A nanobody against Micromonospora HflX, swap by swap

A leucine on one strand of the target lies amid the site studied here, with glycine-containing loops and the chain's amino terminus nearby. The target is the 50S ribosomal subunit-associated GTPase HflX from Micromonospora, possibly just one domain of it, and the binder is a 117-residue nanobody. Every structure described, and every gain, loss or lack of change, is a computed estimate rather than a measurement.

Target sequence: MLAGVDVALVGLFSAKDKEFGRKLDLLAASVEARGGHVVSRHVQRRGVSSGGVDKMATPFSRRTLLSPGKAREVADACRACGVGVAIFANPLTDHQRAVLNDMFGCLVISGEDLR

Starting nanobody: QVQLQESGGGLVQPGGSLRLSCAASGFTFSDAIMRWYRQAPGEEREFVAFINPSSRSTNYADSVKGRFTISRDNGKNTLYLQMNSLKPEDTAVYFCVAQNIEMLASWGQGTQVTVSS

This is the structural model for those sequences.
């Protein structure tokens, strides 16, 4: 349950992904269904090699998924707004979760963790 | 079964201090993110403070920075909030919240803090 919790949505998407907005809308709906409130959305886009068809972008960082600058930007926003849960549209490794929990100052999960 | 029980609230004069406690059971306390929230009458719940399992990473709402200190004792499964220089604006029910991937957010029943002359 996410009742009474402010939520930030985060996603890394290929520049060729035309469905990223819909993916985030579905995730937001899942959060609201659990009593949470989506208070911010943070999107990073990454180009893929010519001829690539990847639906999710290659990570900028193995530790955080995001570029260092974007990760800090999201962390600052989460701390300033008192975000209780940050939810990534992307799958996260256990190592990435641990790093992001500390960096963002809140519980960090993926959309798969809501299922 | 997760249980969170807050205590230590009460009536205090402006400028005074209180220490809140939250006794926890039913989960691995040392692995959980712990938070304090508060709710004044007619208001939405407001974030107050956060502490990671390692106790090295803390965060506070701007309205309480420098006045409140969150801490934890993993040996006693207890979360604390030291509240100094209390103001009438701090009047609220204060809630303990435990978080991990399974719970997402589990809430205590709350303890009333009233700051009044």
């Amino acid at each position: 349950m996410l009742a009474g919790v402010d939520v930030a949505l985060v996603g890394l998407f290929s520049a060729k992904d035309k469905e990223f907005g819909r993916k985030l809308d579905l995730l937001a709906a899942s959060v609201e269904a659990r009593g949470g409130h989506v208070v911010s959305r943070h999107v990073q886009r990454r180009g893929v090699s010519s001829g690539g068809v990847d639906k999710m972008a290659t990570p900028f960082s193995r530790r955080t998924l995001l570029s260092p600058g974007k990760a800090r930007e999201v962390a600052d926003a989460c701390r300033a707004c008192g975000v209780g849960v940050a939810i990534f549209a992307n799958p996260l490794t256990d190592h990435q979760r641990a790093v992001l929990n500390d960096m963002f100052g809140c519980l960090v999960i993926s959309g798969e963790d809501l299922r | 079964q997760v249980q969170l029980q807050e205590s230590g609230g009460g009536l205090v004069q402006p400028g005074g201090s209180l220490r809140l406690s939250c006794a926890a059971s039913g989960f691995t306390f040392s692995d959980a993110i712990m938070r304090w929230y508060r709710q004044a009458p007619g208001e939405e719940r407001e974030f107050v403070a956060f502490i990671n399992p390692s106790s090295r990473s803390t965060n506070y709402a701007d309205s309480v920075k420098g006045r409140f200190t969150i801490s934890r004792d993993n040996g006693k499964n207890t979360l604390y909030l030291q509240m100094n220089s209390l103001k009438p604006e701090d009047t609220a029910v204060y809630f303990c919240v435990a978080q991990n991937i399974e719970m997402l957010a589990s809430w205590g029943q709350g303890t009333q803090v009233t700051v009044s002359s």

Numbering runs sequentially along each chain, without an antibody scheme. In the starting model, the binder's Ile33 in CDR1 and Gln99 in CDR3 both rest on that leucine, target Leu107. In CDR2, Phe50 lies against target Gly105 and Cys106, and Asn52 hydrogen-bonds to target Asp102. All swaps are in the binder, and each variant is built on and compared with the best design so far, the incumbent.

The variant p.Ile33Val/p.Asn52Tyr comes out far behind in the prediction. Valine shortens the side chain that touches target Leu107, while tyrosine puts a bulky ring where a small amide bonds to target Asp102. The model finds no reliable placement for the binder, so neither swap can be singled out.

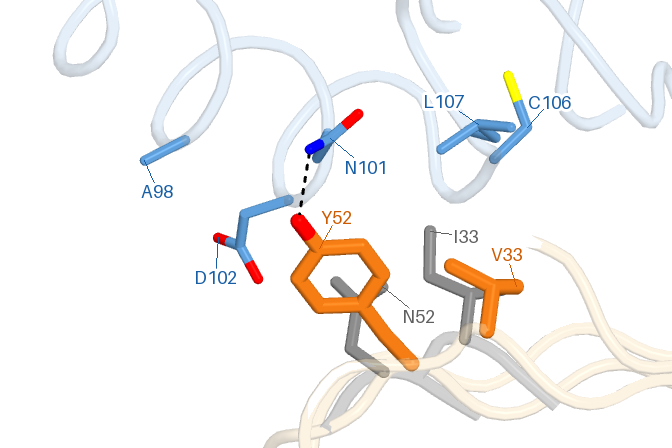
The swaps p.Ile33Val/p.Asn52Tyr near target Asp102 and Leu107, with old side chains gray, new ones orange and target residues blue. Each close-up shows one of several predicted models, with close polar atoms joined by dashes; a bond that most other predictions lack is treated as absent in the text.

With p.Ile33Leu/p.Arg35Leu/p.Asn59Lys/p.Ile101Glu, the expected effect is to hurt badly. In CDR1, leucine cannot reproduce the hydrogen bond from Arg35 to the backbone of target Val83. In CDR3, glutamate replaces an isoleucine lying against target Arg97 and Asp113, and might be repelled by the latter. Without a trustworthy complex, these remain guesses.

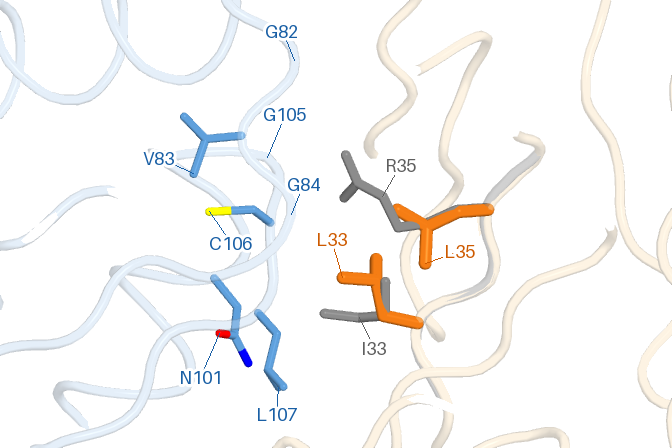
The swaps p.Ile33Leu/p.Arg35Leu beside target Val83, Cys106 and Leu107.

The combination p.Ile33Asn/p.Ser57His/p.Ile101Leu/p.Leu104Pro also lands well behind in the prediction, with no dependable binding geometry. Asparagine brings a polar group to the greasy side chain of target Leu107. Proline removes the leucine that meets target Leu2 and restricts the CDR3 backbone. Either could matter, as could the other two swaps.

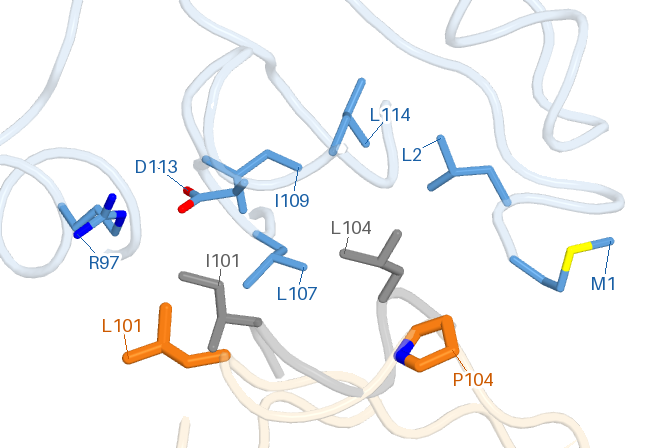
The swaps p.Ile101Leu/p.Leu104Pro near target Leu2, Arg97 and Asp113.

On its own, p.Asn52Arg is expected to hurt severely. Arginine looks like a natural partner for target Asp102, yet the modelled complex becomes uncertain once it replaces the hydrogen-bonding asparagine. The contacts do not reveal why, but complementary charge is evidently not enough here.

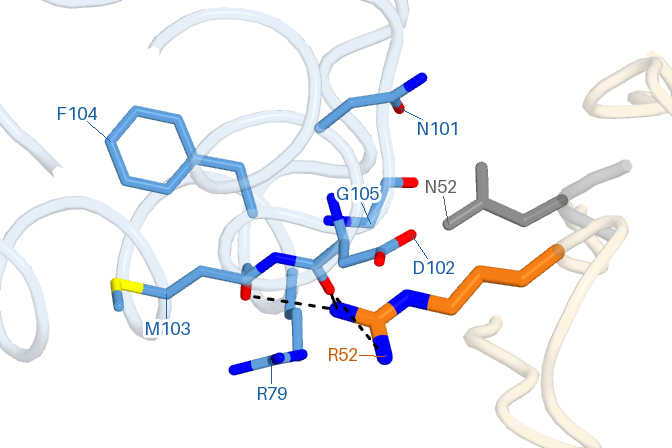
The swap p.Asn52Arg among target Asn101, Asp102 and Gly105.

For p.Arg35Asn/p.Phe50Asp, the prediction puts the variant far behind and yields no credible arrangement. Asparagine may be too short to reach the target's Val83 backbone as arginine does. Aspartate trades the ring covering target Gly105 and Cys106 for a charge that would be costly to bury.

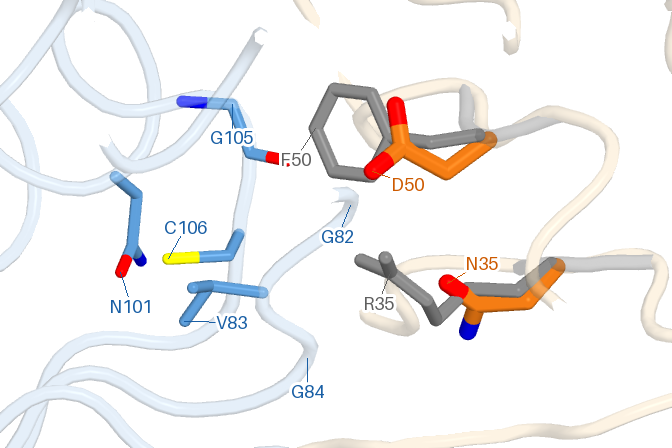
The swaps p.Arg35Asn/p.Phe50Asp near target Val83, Gly105 and Cys106.

The single swap p.Gln99Phe comes out ahead in the prediction and becomes the incumbent. Glutamine hydrogen-bonds to the backbone of target Gly84 and touches Leu107. Phenylalanine gives up that bond but packs against target Val5, Gly84, Val85 and Leu107, suggesting that filling this nonpolar patch is worth more.

The surroundings adjust too. Binder Ile33 reaches target Asn101, binder Ile101 reaches target Ile109, and binder Met103 forms a backbone hydrogen bond with target Met1. Meanwhile, the binder's Phe47 and Phe50 lose touch with target Gly82 and Cys106, respectively.

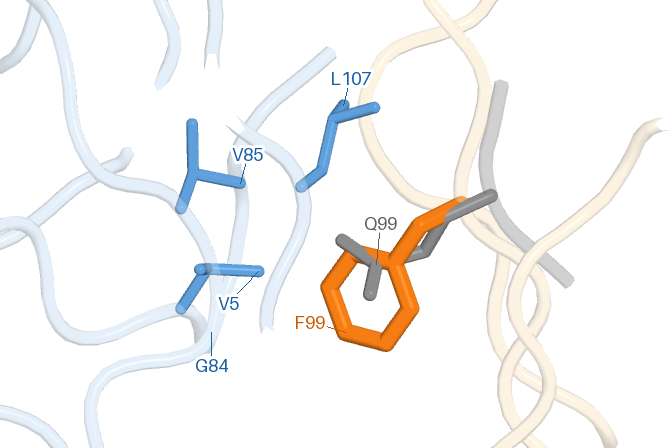
The swap p.Gln99Phe with target Val5, Gly84, Val85 and Leu107.

The pair p.Ile33Leu/p.Ser57Thr is expected to help, and both swaps are carried forward. Leu33 meets the same target residues as isoleucine, namely Asn101, Cys106 and Leu107, while Thr57 only grazes target Asp102, as serine does. Leucine's different branching may fit more comfortably, but the unchanged contacts neither explain the gain nor assign it.

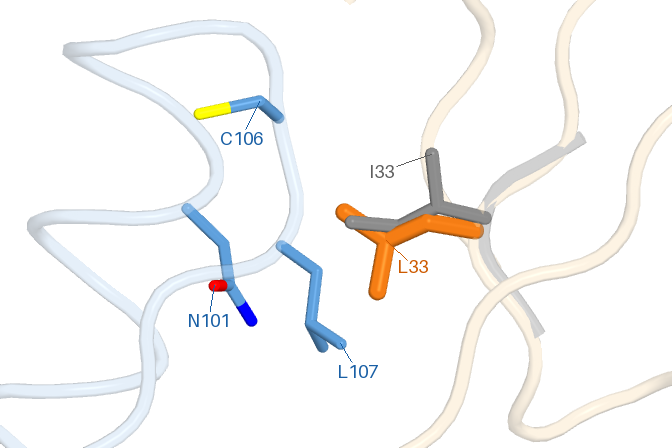
The swap p.Ile33Leu against target Asn101, Cys106 and Leu107.

Adding p.Asn59Asp/p.Phe99Lys sends the design far behind in the prediction, and its placement becomes unreliable. Position 59 of CDR2 only brushes target Arg79, whereas Phe99 occupies the nonpolar patch. Losing the ring and putting a charge among the target's valines and leucine is the likelier cause, though it is not isolated.

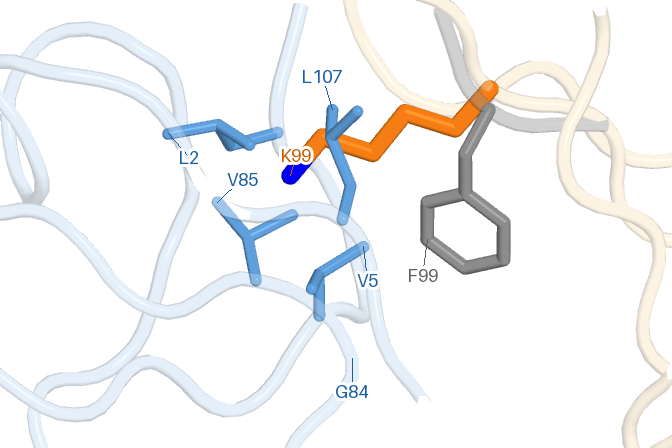
The swap p.Phe99Lys near target Val5, Val85 and Leu107.

The set p.Leu33Tyr/p.Thr57Arg/p.Ile101Thr/p.Ala105Phe is expected to hurt a great deal. Three positions grow substantially, including Leu33, already against target Leu107, and Ala105, whose backbone bonds to target Met1. Threonine also makes the contact with target Arg97 and Asp113 smaller and more polar. Crowding is plausible, but there is no convincing model in which to check it.

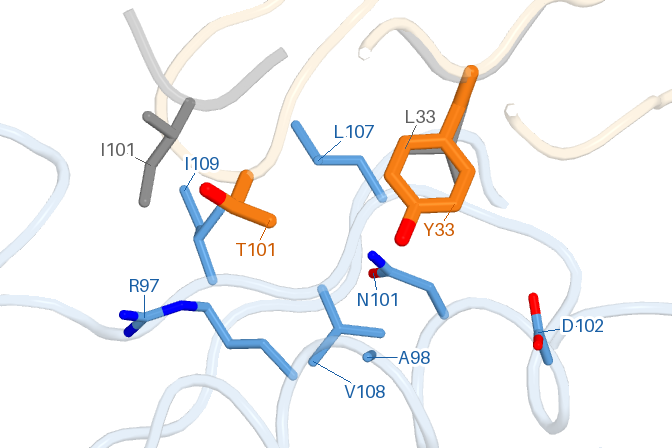
The swaps p.Leu33Tyr/p.Ile101Thr near target Arg97, Asn101 and Leu107.

The variant p.Asn59Asp/p.Ile101Leu/p.Leu104Met/p.Ala105Gln finishes far behind in the prediction. Asp59 gains a salt bridge with target Arg79, but CDR3 loosens. Leu101 no longer packs on target Arg97 and Asp113, and Met104 makes only glancing contacts where leucine lay against target Met1, Leu2 and Leu114. Gln105 touches target Val5 but lacks the backbone bond to Met1.

Binder Phe99 also loses target Val5 and Val85, and framework Trp107 loses its bond to target Ala3. One peripheral salt bridge apparently cannot repay so many losses.

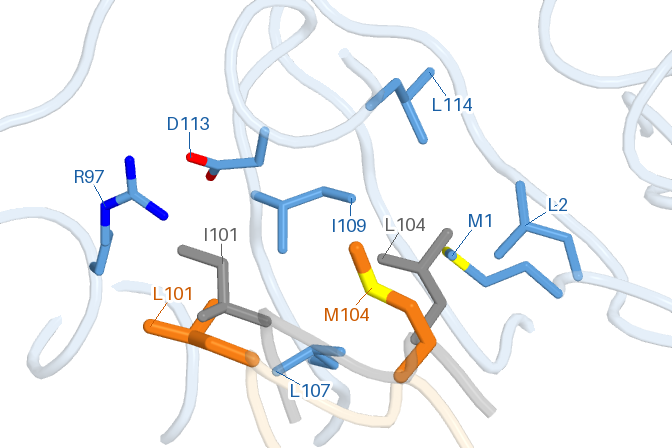
The swaps p.Ile101Leu/p.Leu104Met near target Met1, Leu2, Arg97 and Asp113.

A large setback is expected from p.Arg35Met/p.Phe99Glu/p.Leu104Phe/p.Ala105Ser, which hurts enough to leave the docking unresolved. Methionine cannot replace the hydrogen bonds that Arg35 now makes to the backbones of target Val83 and Gly105. Glutamate brings charge to the nonpolar patch, as lysine did earlier, again alongside other swaps.

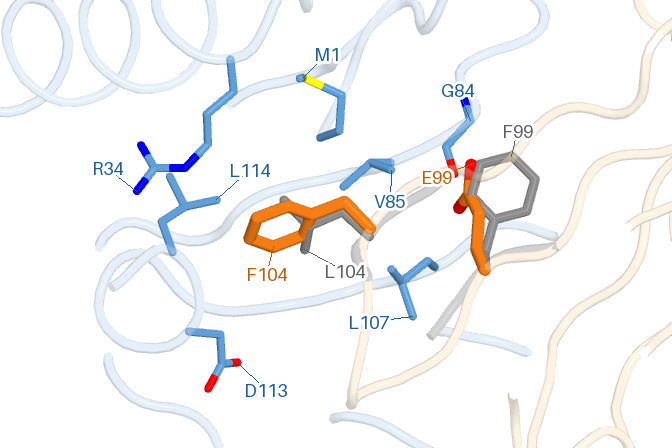
The swaps p.Phe99Glu/p.Leu104Phe near target Met1, Val85, Leu107 and Leu114.

With p.Leu33Ile/p.Phe99Trp/p.Ile101Pro/p.Leu104Asn, the design falls far behind in the prediction and has no settled position on the target. Isoleucine at 33 has already worked in earlier models, so suspicion falls on CDR3. Tryptophan may overfill the patch, proline may distort the loop, and asparagine removes hydrophobic contact with target Met1 and Leu2.

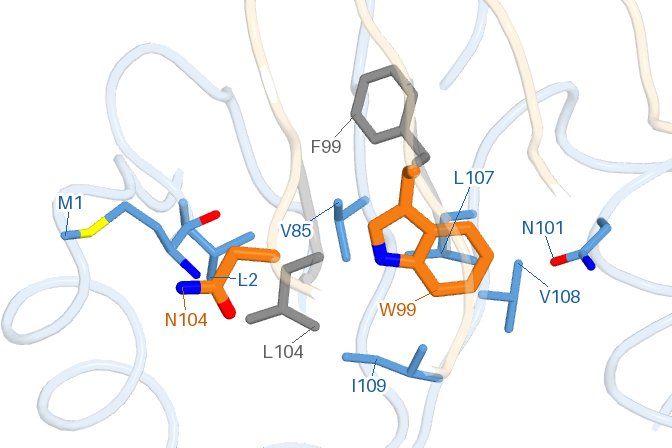
The swaps p.Phe99Trp/p.Leu104Asn near target Met1, Leu2, Val85 and Leu107.

The swap p.Phe99Tyr is expected to hurt, though less drastically. Tyrosine keeps target Gly84, Val85 and Leu107 but loses Val5, and binder Trp107 loses that valine too. Since the only chemical difference is a hydroxyl, the patch seems to prefer a ring without a polar tip.

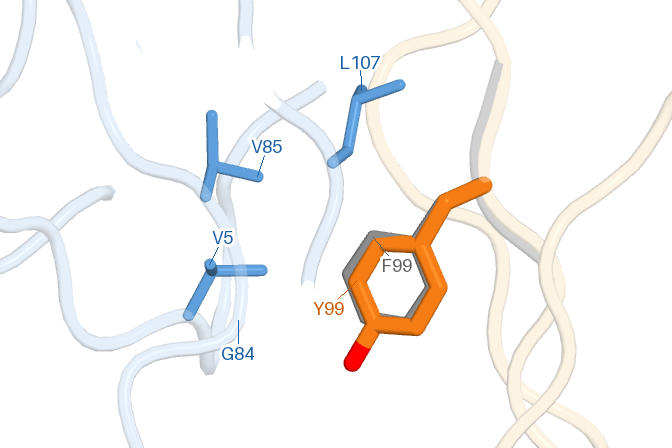
The swap p.Phe99Tyr with target Val5, Gly84, Val85 and Leu107.

The combination p.Leu33Ala/p.Phe50Ser/p.Asn52Arg/p.Leu104Trp comes out far behind in the prediction. Trp104 keeps target Met1, Leu2 and Leu114 and adds Arg34, Leu107, Ile109 and Asp113. Arg52 forms a salt bridge and a backbone hydrogen bond with target Asp102, so arginine can reach it in this setting.

However, Ala33 and Ser50 make no lasting contacts, giving up the packing around target Gly105 and Leu107, and binder Trp107 leaves target Val5. Those losses may outweigh the gains, although Arg52 was also unfavorable alone.

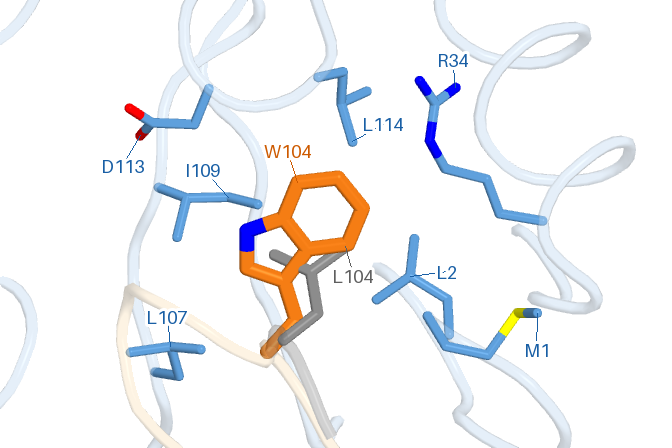
The swap p.Leu104Trp among target Met1, Leu2, Arg34, Ile109 and Asp113.

The variant p.Arg35His/p.Thr57Val/p.Asn59Ser/p.Ile101Val moves ahead in the prediction, and all four swaps enter the incumbent. His35 drops arginine's bond to target Val83, keeps the one to the Gly105 backbone, and adds packing on Cys106. Val57 rests on target Asp102, which threonine only grazed.

Ser59 has no steady partner, Val101 retains target Asp113 but not Arg97, and framework Arg45 gains a bond to the backbone of target Gly4. A compact ring that both bonds and packs may suit position 35, but the credit belongs to the group.

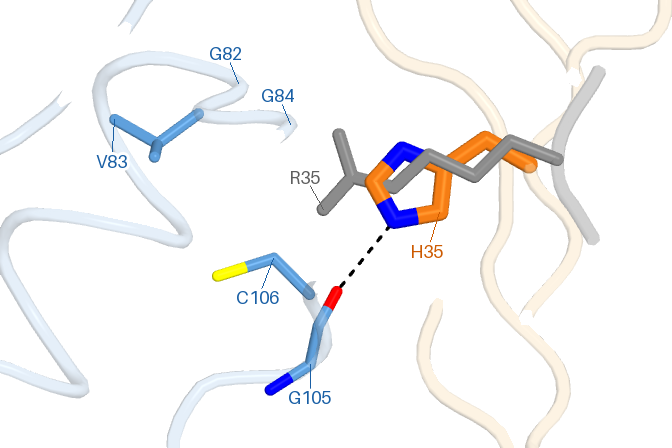
The swap p.Arg35His beside target Val83, Gly105 and Cys106.

The pair p.Phe50Leu/p.Ala105Phe is expected to hurt considerably, leaving no well-defined complex. Leucine removes a flat ring from target Gly105, whose lack of a side chain allows close packing. Phenylalanine adds bulk where the binder's backbone pairs with target Met1. Either could be responsible.

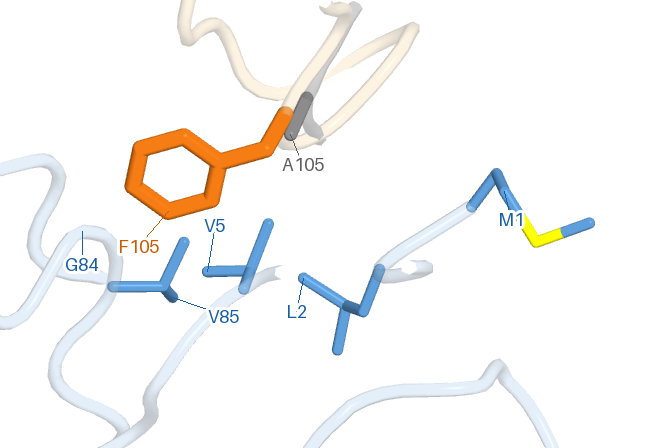
The swap p.Ala105Phe near target Met1, Leu2 and Val5.

For p.His35Asn/p.Phe50Leu/p.Phe99Met/p.Asn100Ser, the result is far behind in the prediction, with the binder's placement in doubt. Three rings vanish together, two facing the target's Gly105 loop and one on the nonpolar patch, while Asn100 has little contact to lose. Methionine and leucine are hydrophobic, so shape may matter as well as greasiness.

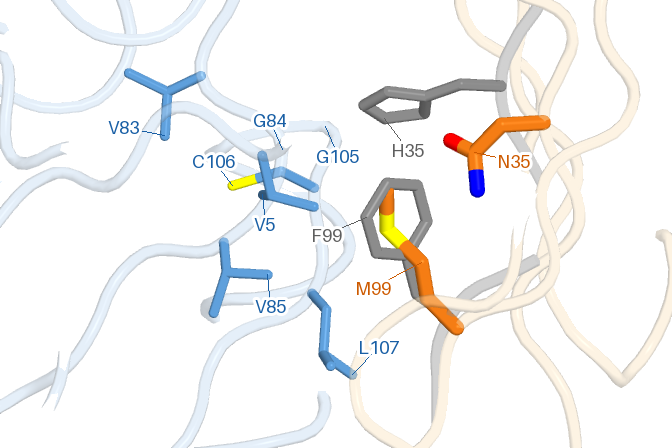
The swaps p.His35Asn/p.Phe99Met near target Val5, Val85, Gly105 and Leu107.

The best design overall carries p.Ile33Leu/p.Arg35His/p.Ser57Val/p.Asn59Ser/p.Gln99Phe/p.Ile101Val relative to the start. It comes out far ahead of the starting nanobody in the prediction, with a confidently modelled interface.

Final nanobody: QVQLQESGGGLVQPGGSLRLSCAASGFTFSDALMHWYRQAPGEEREFVAFINPSSRVTSYADSVKGRFTISRDNGKNTLYLQMNSLKPEDTAVYFCVAFNVEMLASWGQGTQVTVSS

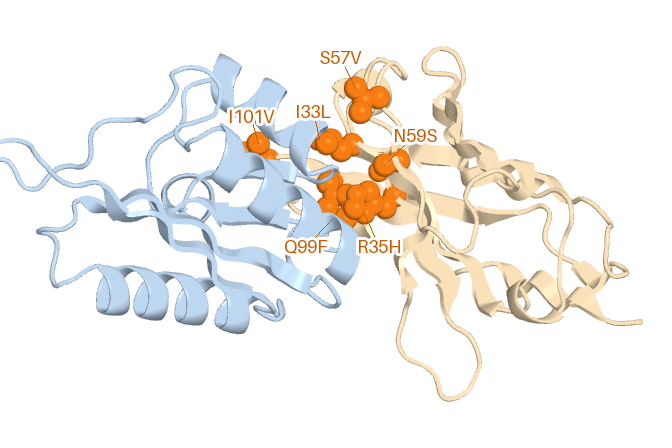
The final complex, with the target pale blue, the binder pale orange and side chains that differ from the start as orange spheres.

The predictions favor a binder that covers the target's nonpolar surface and bonds to its exposed backbone. The clearest preference is phenylalanine at binder position 99, against target Val5, Gly84, Val85 and Leu107, where it beats both glutamine and tyrosine in single swaps. With less certainty, they favor leucine at 33 on target Leu107, histidine at 35 and phenylalanine at 50 along target Gly105 and Cys106, and small aliphatic side chains at 57 and 101. Facing target Asp102, asparagine at 52 is preferred to arginine.

At the target's amino terminus, the favored design keeps binder Leu104 on target Met1 and Leu2, with the backbones of binder Met103 and Ala105 bonded to Met1. The framework contributes as well, with Trp107, Arg45 and Tyr37 bonding to the backbones of target Ala3, Gly4 and Gly82, and Phe47 resting on Gly82.

The predictions argue against charge at binder position 99, loss of the ring at 50, proline in CDR3 and bulk at 105, though each appears only alongside other swaps. They also discourage trading central packing for a salt bridge at the edge.